# A nanobody at the surface of a polyketide cyclase

The starting design is a 118-residue nanobody (VHH) that sits against its target, a polyketide cyclase, mainly through CDR3. Structures and outcomes here are all computed, and each verdict on binding comes from a predicted score for the interface, not from an experiment.

Target sequence: MAVLLKSRTLSVSINCDPGRVYEFVSKPENLPKWAKMFCRSIKKSNGKWIAETPQGPVKVRFTGKNNFGVLDHYVNPGPGVEVFVPMRVVPNASGSEVLFTLFQLAGVSDEKFAEDIGWVRQDLRTLKGIMELRKGA

Starting design: QVQLVESGGGLVQPGGSLRLSCVASGFTVSSYWMNWFRQAPGKEREFVAGVLPGDGKTYYADSVKGRFTVSRDDAKNTVYLQMNSLKPEDTGVYYCKRWRLYGPEALWGQGTQVTVSS

Modelled complex:
Amino acid sequence: MAVLLKSRTLSVSINCDPGRVYEFVSKPENLPKWAKMFCRSIKKSNGKWIAETPQGPVKVRFTGKNNFGVLDHYVNPGPGVEVFVPMRVVPNASGSEVLFTLFQLAGVSDEKFAEDIGWVRQDLRTLKGIMELRKGA
Amino acid sequence: QVQLVESGGGLVQPGGSLRLSCVASGFTVSSYWMNWFRQAPGKEREFVAGVLPGDGKTYYADSVKGRFTVSRDDAKNTVYLQMNSLKPEDTGVYYCKRWRLYGPEALWGQGTQVTVSS
Repeated sequence: MAVLLKSRTLSVSINCDPGRVYEFVSKPENLPKWAKMFCRSIKKSNGKWIAETPQGPVKVRFTGKNNFGVLDHYVNPGPGVEVFVPMRVVPNASGSEVLFTLFQLAGVSDEKFAEDIGWVRQDLRTLKGIMELRKGA
Repeated sequence: QVQLVESGGGLVQPGGSLRLSCVASGFTVSSYWMNWFRQAPGKEREFVAGVLPGDGKTYYADSVKGRFTVSRDDAKNTVYLQMNSLKPEDTGVYYCKRWRLYGPEALWGQGTQVTVSS
């Protein structure tokens, strides 16, 4: 039988142009500025991005620049193991909607998944605050 | 009181074997990514092997593939590292680590010393 993970797509509405939101989030150097519950700092080493996280260093592979607002990234805690983090910016009238999907990985309890949702929601609110302070930029 | 305690380290000759244990308290090992790291003197900690939550798929650093086997005993809440065909370059302190994608702090054990010398 096929096994599906539970998922939750979070969103935040941002009063800022989608192009500007995309440009900010698409730069790996900006990850620690908004994704504070995940990333303390990030650096490029030997062509790969290494994020310092509360869980230790991890490699992060970013989707290349694109015209679809896709901000997907992949977190690699070890060789041959990748965690998919789908993310996208779309227009919302004069502003933006940012989408972020979490999957409840095997073995993660409902309570721990709810904690993960809370942390990601906080990071999305941080992103909203940053972009709205930069309004007109 | 969440903790990890490693044991089973020691002095062994090249070509020998050791089995390390990592006993977890305060959480269920099958709910997390459980990894082994090691640290040689003067070097940074390096990944050795790990086991995924749930189905227990395993993954290994290239330097230990075919020689080391990680496993998990859910009834004993314990992760093992079977180390065969040990080499002097395997010498170091071996750490057990609990990993998850989000969370405030990494959980490491205190480590167990493995020394491979003639």

Numbering runs sequentially along each chain, without an antibody scheme. Substitutions always belong to the binder, and the residues they contact belong to the target.

In CDR3, Trp99 lies against the target's Gln55, Val58 and Pro77, while Leu101 meets Phe38 and Val75. Tyr102 reaches Phe38 and the helix carrying Asp116, Trp119 and Val120. From CDR1, Trp33 covers the target's Pro77, Val81, Val83 and Leu105.

Each mutant is built on and compared with the template, meaning the best design so far.

## CDR3 and the target helix

Problem: How does R100T+E105H, both in CDR3, compare with the starting design?

Solution: It ranks about the same, so the template stays. Arg100 forms a salt bridge with the target's Asp116 and a hydrogen bond to the backbone of Lys112, whose positive charge lies close to its own. Thr100 simply rests on Lys112, and His105 keeps the backbone hydrogen bond to Gln55. Losing an attraction and a repulsion together may roughly cancel out.

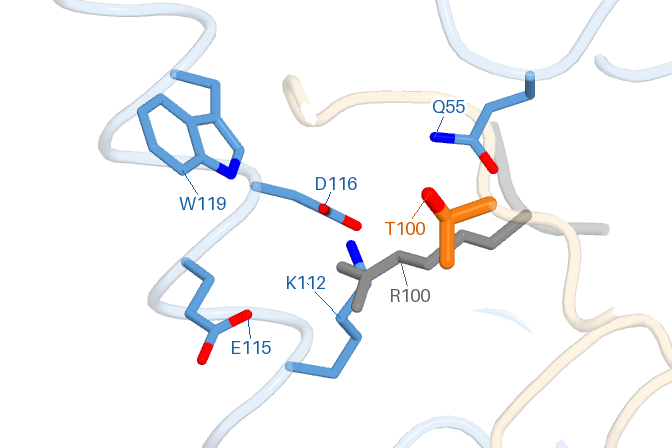
R100T is shown near target Lys112 and Asp116, with the old side chain gray, the new one orange and target residues blue. Each close-up shows one of several predicted models, with close polar atoms joined by dashes; the description keeps to bonds found in a majority of the models.

Problem: What happens with Y102M+E105Q in CDR3?

Solution: The mutant ranks far worse and has no reliable pose. Tyr102 sets a broad ring against the target's Phe38, Trp119 and Val120, which flexible methionine may fill poorly. Glu105 bonds to Gln55 through its backbone, as glutamine also could, though the two substitutions are not separated.

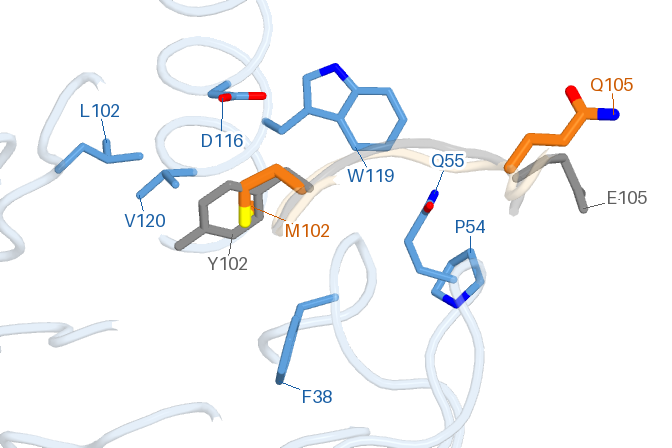
Y102M+E105Q is shown with target Phe38, Gln55, Trp119 and Val120.

Problem: How does CDR3 take L101W+A106S?

Solution: This pair is predicted to weaken binding, and its placement is uncertain. Leu101 fits against the target's Phe38 and Val75, where tryptophan may be too bulky. Serine also adds a polar group where the binder's Ala106 meets Pro54 and Gln55.

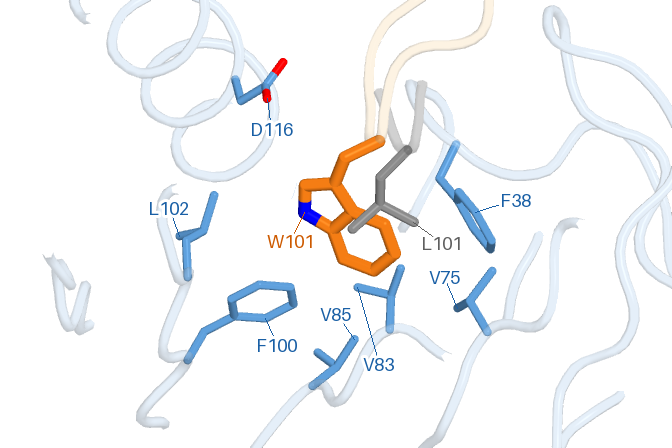
L101W is shown among target Phe38, Val75 and Val83.

## The target loops around Gln55 and Pro77

Problem: What follows from W33Y+P53G+A106P, one substitution in each CDR?

Solution: The mutant is far inferior by the score, with no dependable pose. Tyrosine brings a hydroxyl to the nonpolar patch under Trp33, and glycine removes the Pro53 ring that rests on the target's Ala106. Proline at binder position 106 could disrupt the backbone hydrogen bond with Pro54. Any of these may contribute.

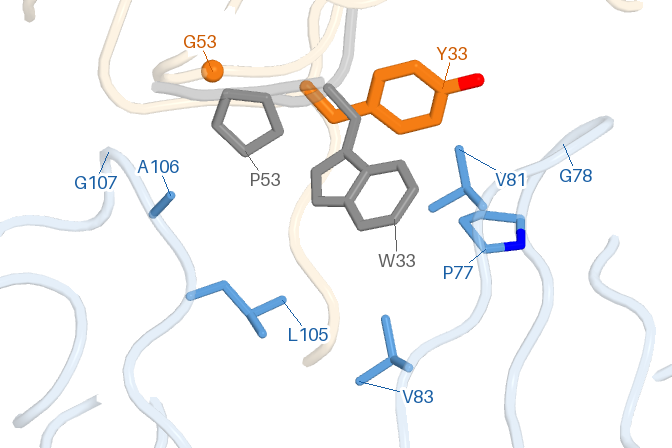
W33Y+P53G is shown with target Pro77, Val83, Leu105 and Ala106.

Problem: How does K97Y+W99H+A106N, all in CDR3, fare?

Solution: It ranks far worse, and the model cannot place it with confidence. In the template, Lys97 bonds to the backbone of the target's Gln55, and Trp99 covers Val58 and Pro77. Smaller, more polar histidine may suit that surface poorly. The result says little about Asn106 alone.

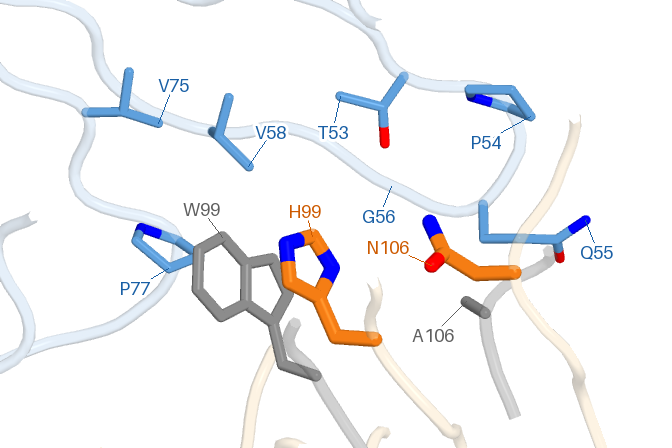
W99H+A106N is shown with target Pro54, Gln55, Val58 and Pro77.

Problem: What does R100V+A106N do in CDR3?

Solution: It is predicted to strengthen binding and becomes the template. Val100 lies against the target's Gln55 and Lys112, giving up the salt bridge but removing the like-charge pairing. Asn106 rests on Pro54 without the former backbone hydrogen bond. The framework gains contacts too, Phe37 with the target's Gly56 and Pro57, and Glu44 with Lys43, so the benefit may partly reflect a shifted fit.

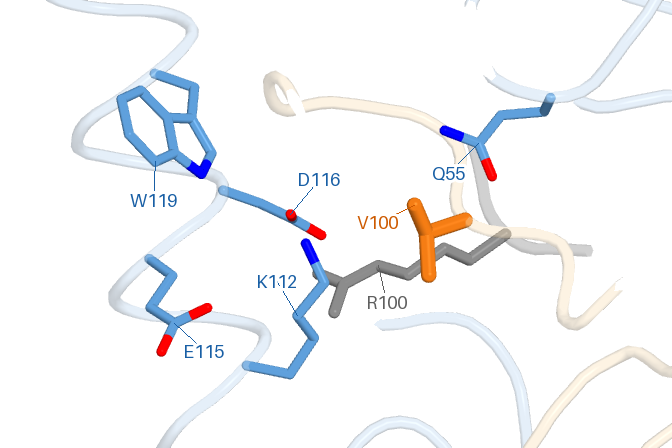
R100V is shown beside target Gln55, Lys112 and Asp116.

Problem: How does W33I+G103P, in CDR1 and CDR3, compare with this template?

Solution: It ranks far worse. Ile33 only grazes the target's Pro77, abandoning the contacts Trp33 makes with Val81, Val83 and Leu105. Pro103 meets Pro54 and Gln55 but loses the backbone hydrogen bond between Gly103 and the target's Met37. Reduced coverage and a stiffer loop are both plausible causes.

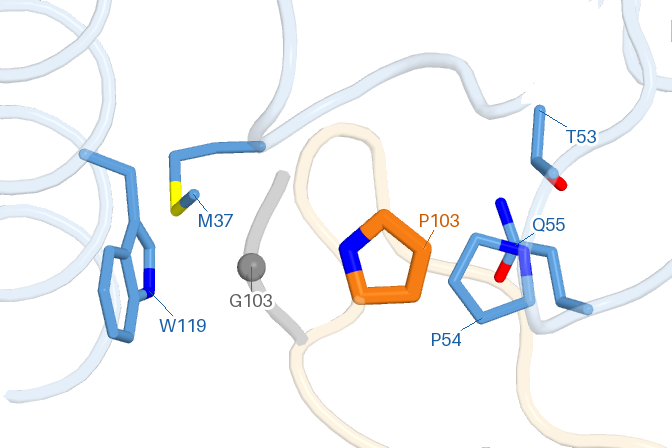
G103P is shown with target Met37, Pro54 and Gln55.

## Along the CDR3 loop

Problem: What is the effect of R98L+Y102F in CDR3?

Solution: The pair is predicted to be very harmful, and no trustworthy pose emerges. Phenylalanine keeps the ring with which Tyr102 meets the target's Phe100, Leu102 and helix, while Arg98 only brushes Gln55. These contacts do not explain the drop, though Arg98 might support the loop's shape.

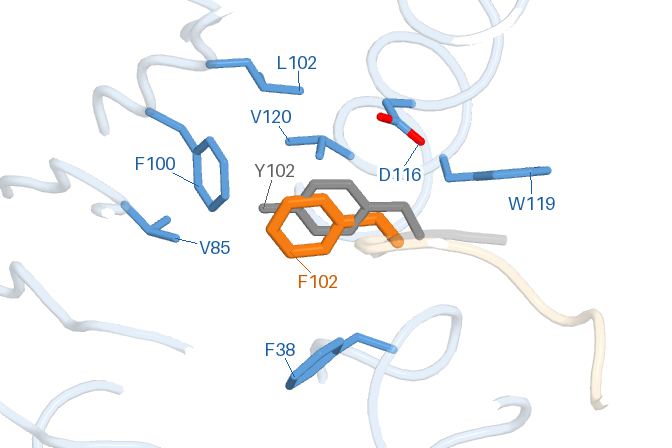
Y102F is shown among target Phe38, Phe100, Leu102 and Trp119.

Problem: How does L52F+L101P, in CDR2 and CDR3, turn out?

Solution: It is far inferior by the score and lacks a settled pose. Leu52 scarcely reaches the target's Val81, whereas Leu101 sits on Phe38 and Val75. Proline may distort the CDR3 backbone, and the larger Phe52 may crowd its neighbours.

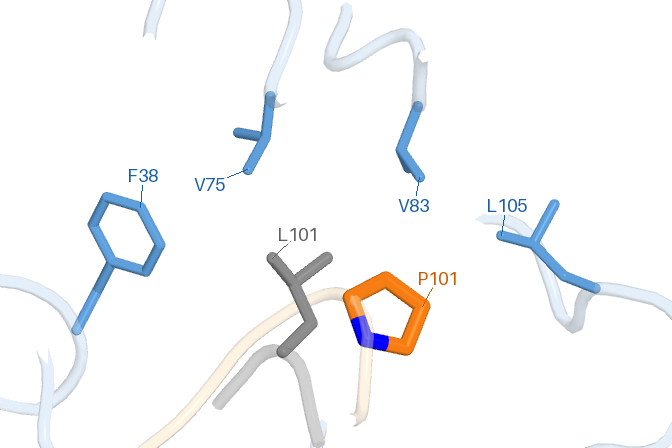
L101P is shown with target Phe38, Val75 and Val83.

Problem: What comes of V100I+Y102P+P104R in CDR3?

Solution: The mutant ranks far worse, with no reliable placement. Isoleucine only modestly enlarges Val100, but proline removes the Tyr102 ring from its nonpolar surroundings. Arginine puts a charge where Pro104 rests on the target's Trp119. Moving a proline probably reshapes the loop as well.

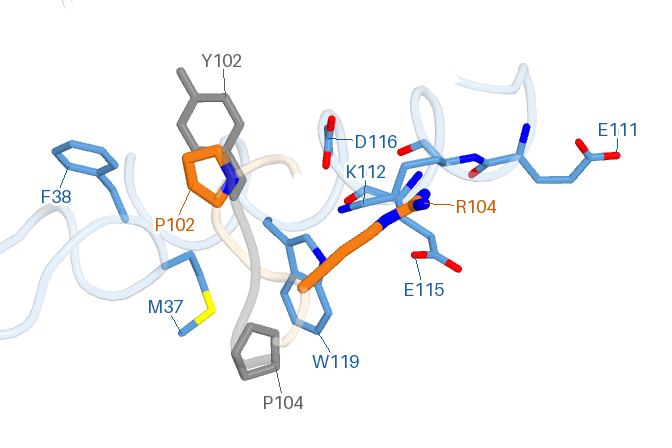
Y102P+P104R is laid onto the template's pose, near target Phe38, Asp116 and Trp119.

## The aromatic positions and their neighbours

Problem: How does W33F+W99F+Y102F, in CDR1 and CDR3, fare?

Solution: It ranks better, and all three substitutions are carried forward. Phe33 keeps the target's Pro77, Val83 and Leu105, and Phe99 retains the partners of Trp99. Phe102 stays on the target's Phe100, Leu102, Asp116 and Val120, leaving Phe38 and Trp119.

CDR1 gains hydrogen bonds from Ser31 and Asn35 to the backbones of Ser109 and Pro77, while the Phe37 and Glu44 contacts disappear. Smaller rings may let the binder settle differently, though none earns individual credit. The earlier drop with Y102F now seems more likely to involve R98L.

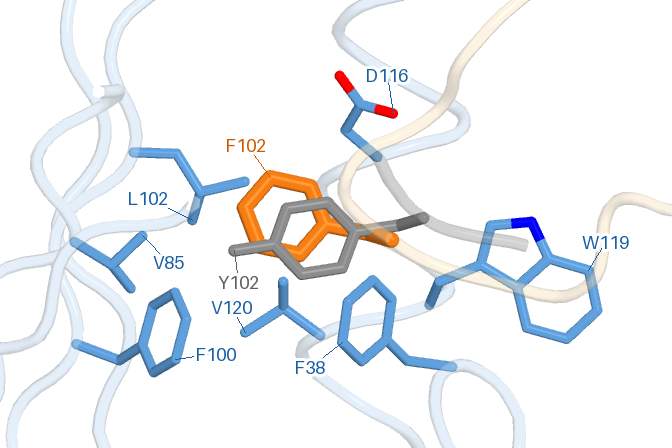
Y102F is shown with target Phe100, Leu102, Asp116 and Val120.

Problem: What does F99R+F102Y do in CDR3?

Solution: It is predicted to weaken binding greatly. Arg99 forms hydrogen bonds to the backbones of the target's Gln55, Pro57 and Pro77, but leaves Val58 and Val75. Tyr102 regains Trp119 while losing the target's Phe100 and Leu102, and the recent CDR1 hydrogen bonds vanish. Since earlier templates tolerate Tyr102, a charge on the nonpolar patch at position 99 is the likelier cause.

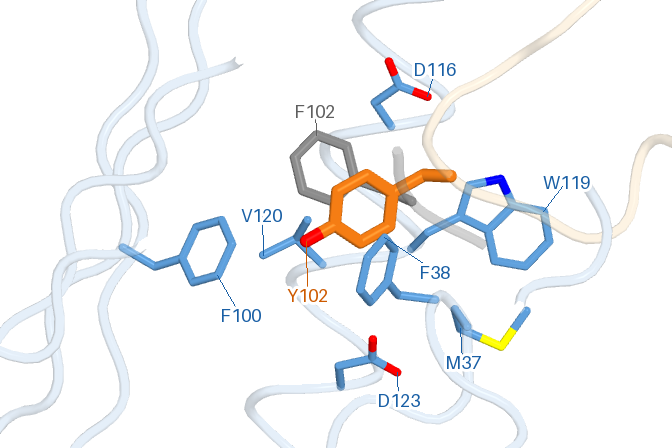
F102Y is shown with target Phe100, Asp116, Trp119 and Val120.

Problem: How does F33V+G103M+E105M, spanning CDR1 and CDR3, compare?

Solution: It ranks far worse, and its pose is doubtful. Valine is probably too short to cover the target's Pro77, Val83 and Leu105 as Phe33 does. Gly103 lies just within reach of Met37, Phe38 and Trp119, where methionine may not fit. Met105 could in principle keep the backbone bond with Gln55.

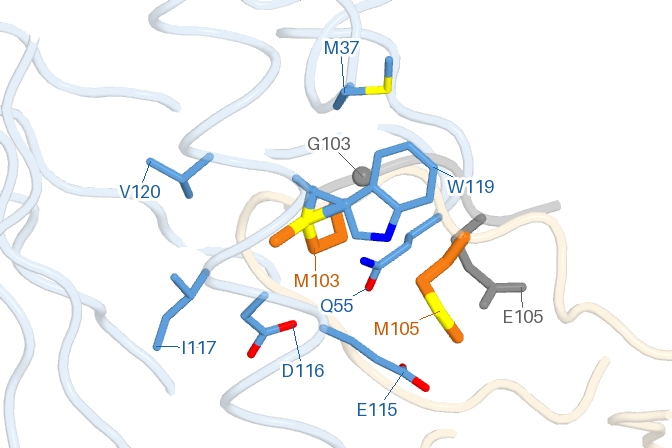
G103M+E105M is shown with target Met37, Gln55 and Trp119.

Problem: What happens with N35Y+V100L, in CDR1 and CDR3?

Solution: This mutant is far inferior by the score. Tyr35 and Leu100 keep the hydrogen bonds to the target's Pro77 and Gln55 and add packing on those residues. Elsewhere, Phe33 shifts from Val83 to Val81, and Pro104 leaves Met37. The extra bulk may nudge the binder aside, but these small changes hardly explain so large a drop.

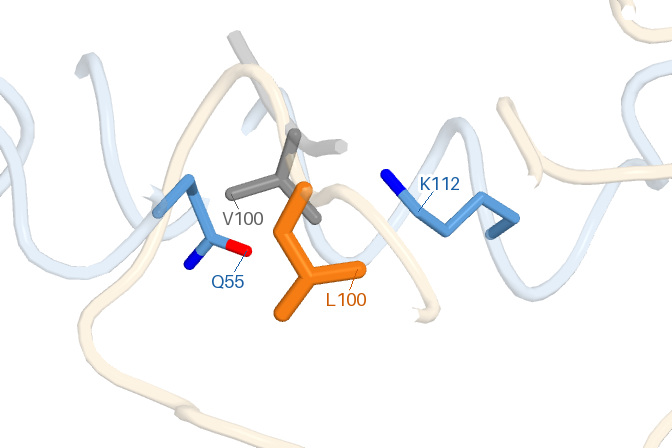
V100L is shown beside target Gln55 and Lys112.

Problem: How does CDR3 respond to F102V+P104A?

Solution: Binding is predicted to weaken sharply, with no credible pose. Valine probably cannot span the target's Phe100, Leu102 and Val120 as the ring does. Alanine offers Met37 and Trp119 less surface than Pro104 and relaxes the loop.

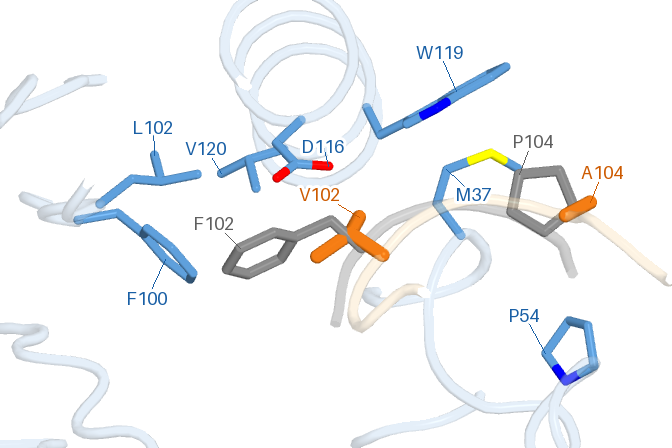
F102V+P104A is shown with target Met37, Phe100, Leu102 and Trp119.

## CDR2 and the target's strands and loops

Problem: What is the effect of G54E+L101V, in CDR2 and CDR3?

Solution: The pair is predicted to be helpful and joins the template. Glu54 keeps the backbone hydrogen bond with the target's Ala106 and now also rests against it, with no salt bridge involved. Val101 retains the contacts of Leu101 with Val75 and Val83. Next door, Phe102 gains the target's Val85, perhaps because valine leaves more room, and Ser31 adds a hydrogen bond to Ser109. Either substitution could supply the gain.

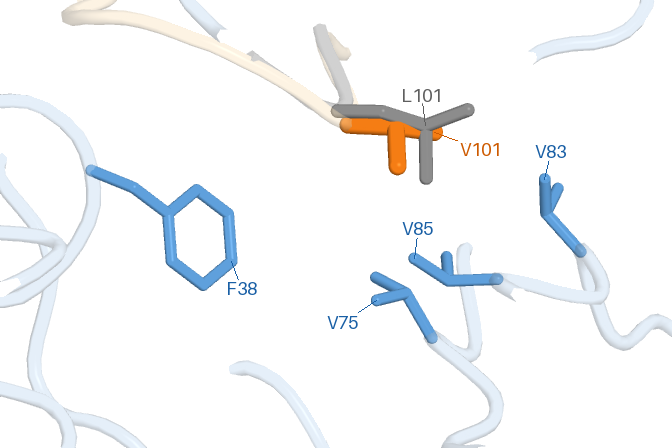
L101V is shown with target Val75, Val83 and Val85.

Problem: How does N35R+Y59M, in CDR1 and CDR2, fare?

Solution: It ranks far worse and cannot be placed reliably. Long, charged arginine may not fit where Asn35 bonds to the backbone of the target's Pro77. Methionine also removes the flat Tyr59 ring from Pro77, Gly78 and Val81.

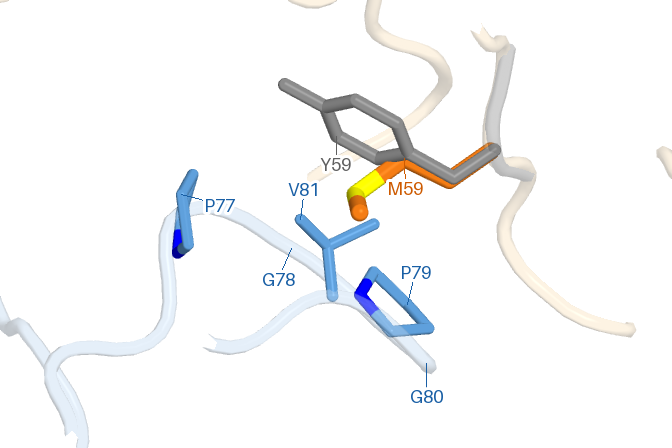
Y59M is laid onto the template's pose, beside target Pro77, Gly78 and Val81.

Problem: What follows from F99P+E105D in CDR3?

Solution: The result is far inferior by the score, with an uncertain pose. Proline constrains the backbone and removes the ring covering the target's Val58, Val75 and Pro77. Aspartate keeps the charge of Glu105 but offers less length to lay against Gln55.

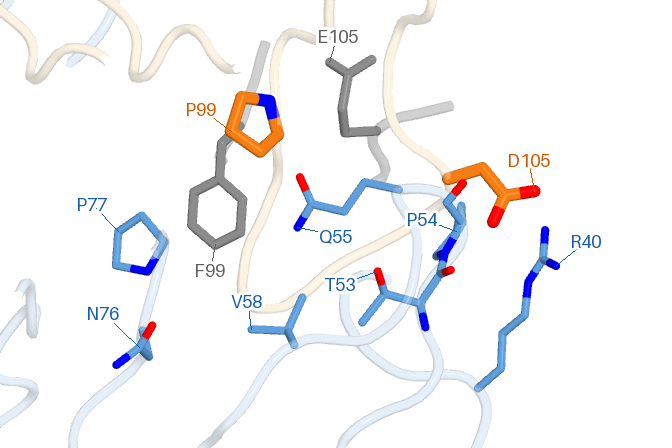
F99P+E105D is laid onto the template's pose, near target Gln55, Val58 and Pro77.

## The whole interface

The best design carries W33F+G54E+W99F+R100V+L101V+Y102F+A106N. It ranks far better than the start, and its predicted interface is confident.

Final design: QVQLVESGGGLVQPGGSLRLSCVASGFTVSSYFMNWFRQAPGKEREFVAGVLPEDGKTYYADSVKGRFTVSRDDAKNTVYLQMNSLKPEDTGVYYCKRFVVFGPENLWGQGTQVTVSS

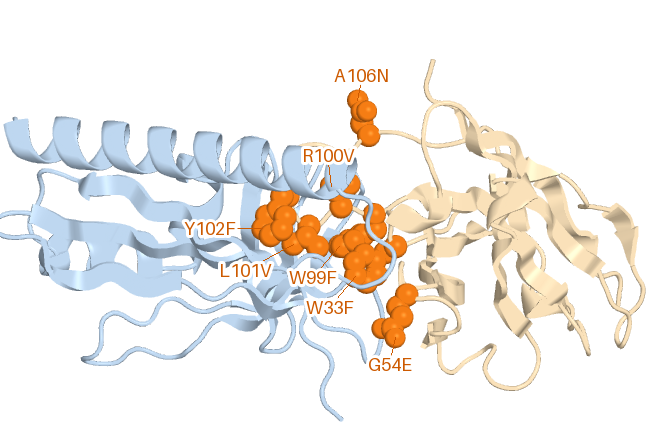
The final complex is shown with the target pale blue, the binder pale orange and side chains that differ from the start as orange spheres.

Every mutant combines substitutions, so preferences at single positions are inferences. The predictions favor phenylalanine at binder positions 33, 99 and 102. Phe33 covers the target's Pro77, Val83 and Leu105, Phe99 covers Val58, Val75 and Pro77, and Phe102 sits between the strands and the helix.

Between the CDR3 rings, they favor compact valines at 100 and 101. Around this core, the best design uses Ser31, Asn35 and Glu54 for hydrogen bonds to the target's loops, Tyr59 for packing, and the backbone at 100 and 105 to hold the target's Gln55.

The predictions argue against replacing the three rings with non-aromatic side chains, putting charge at 99, adding bulk at 35, 101 or 103, and introducing proline into CDR3. Arg98 and Pro104 appear worth keeping. Overall, they favor closely fitting nonpolar side chains, edged by hydrogen bonds to the target's backbone.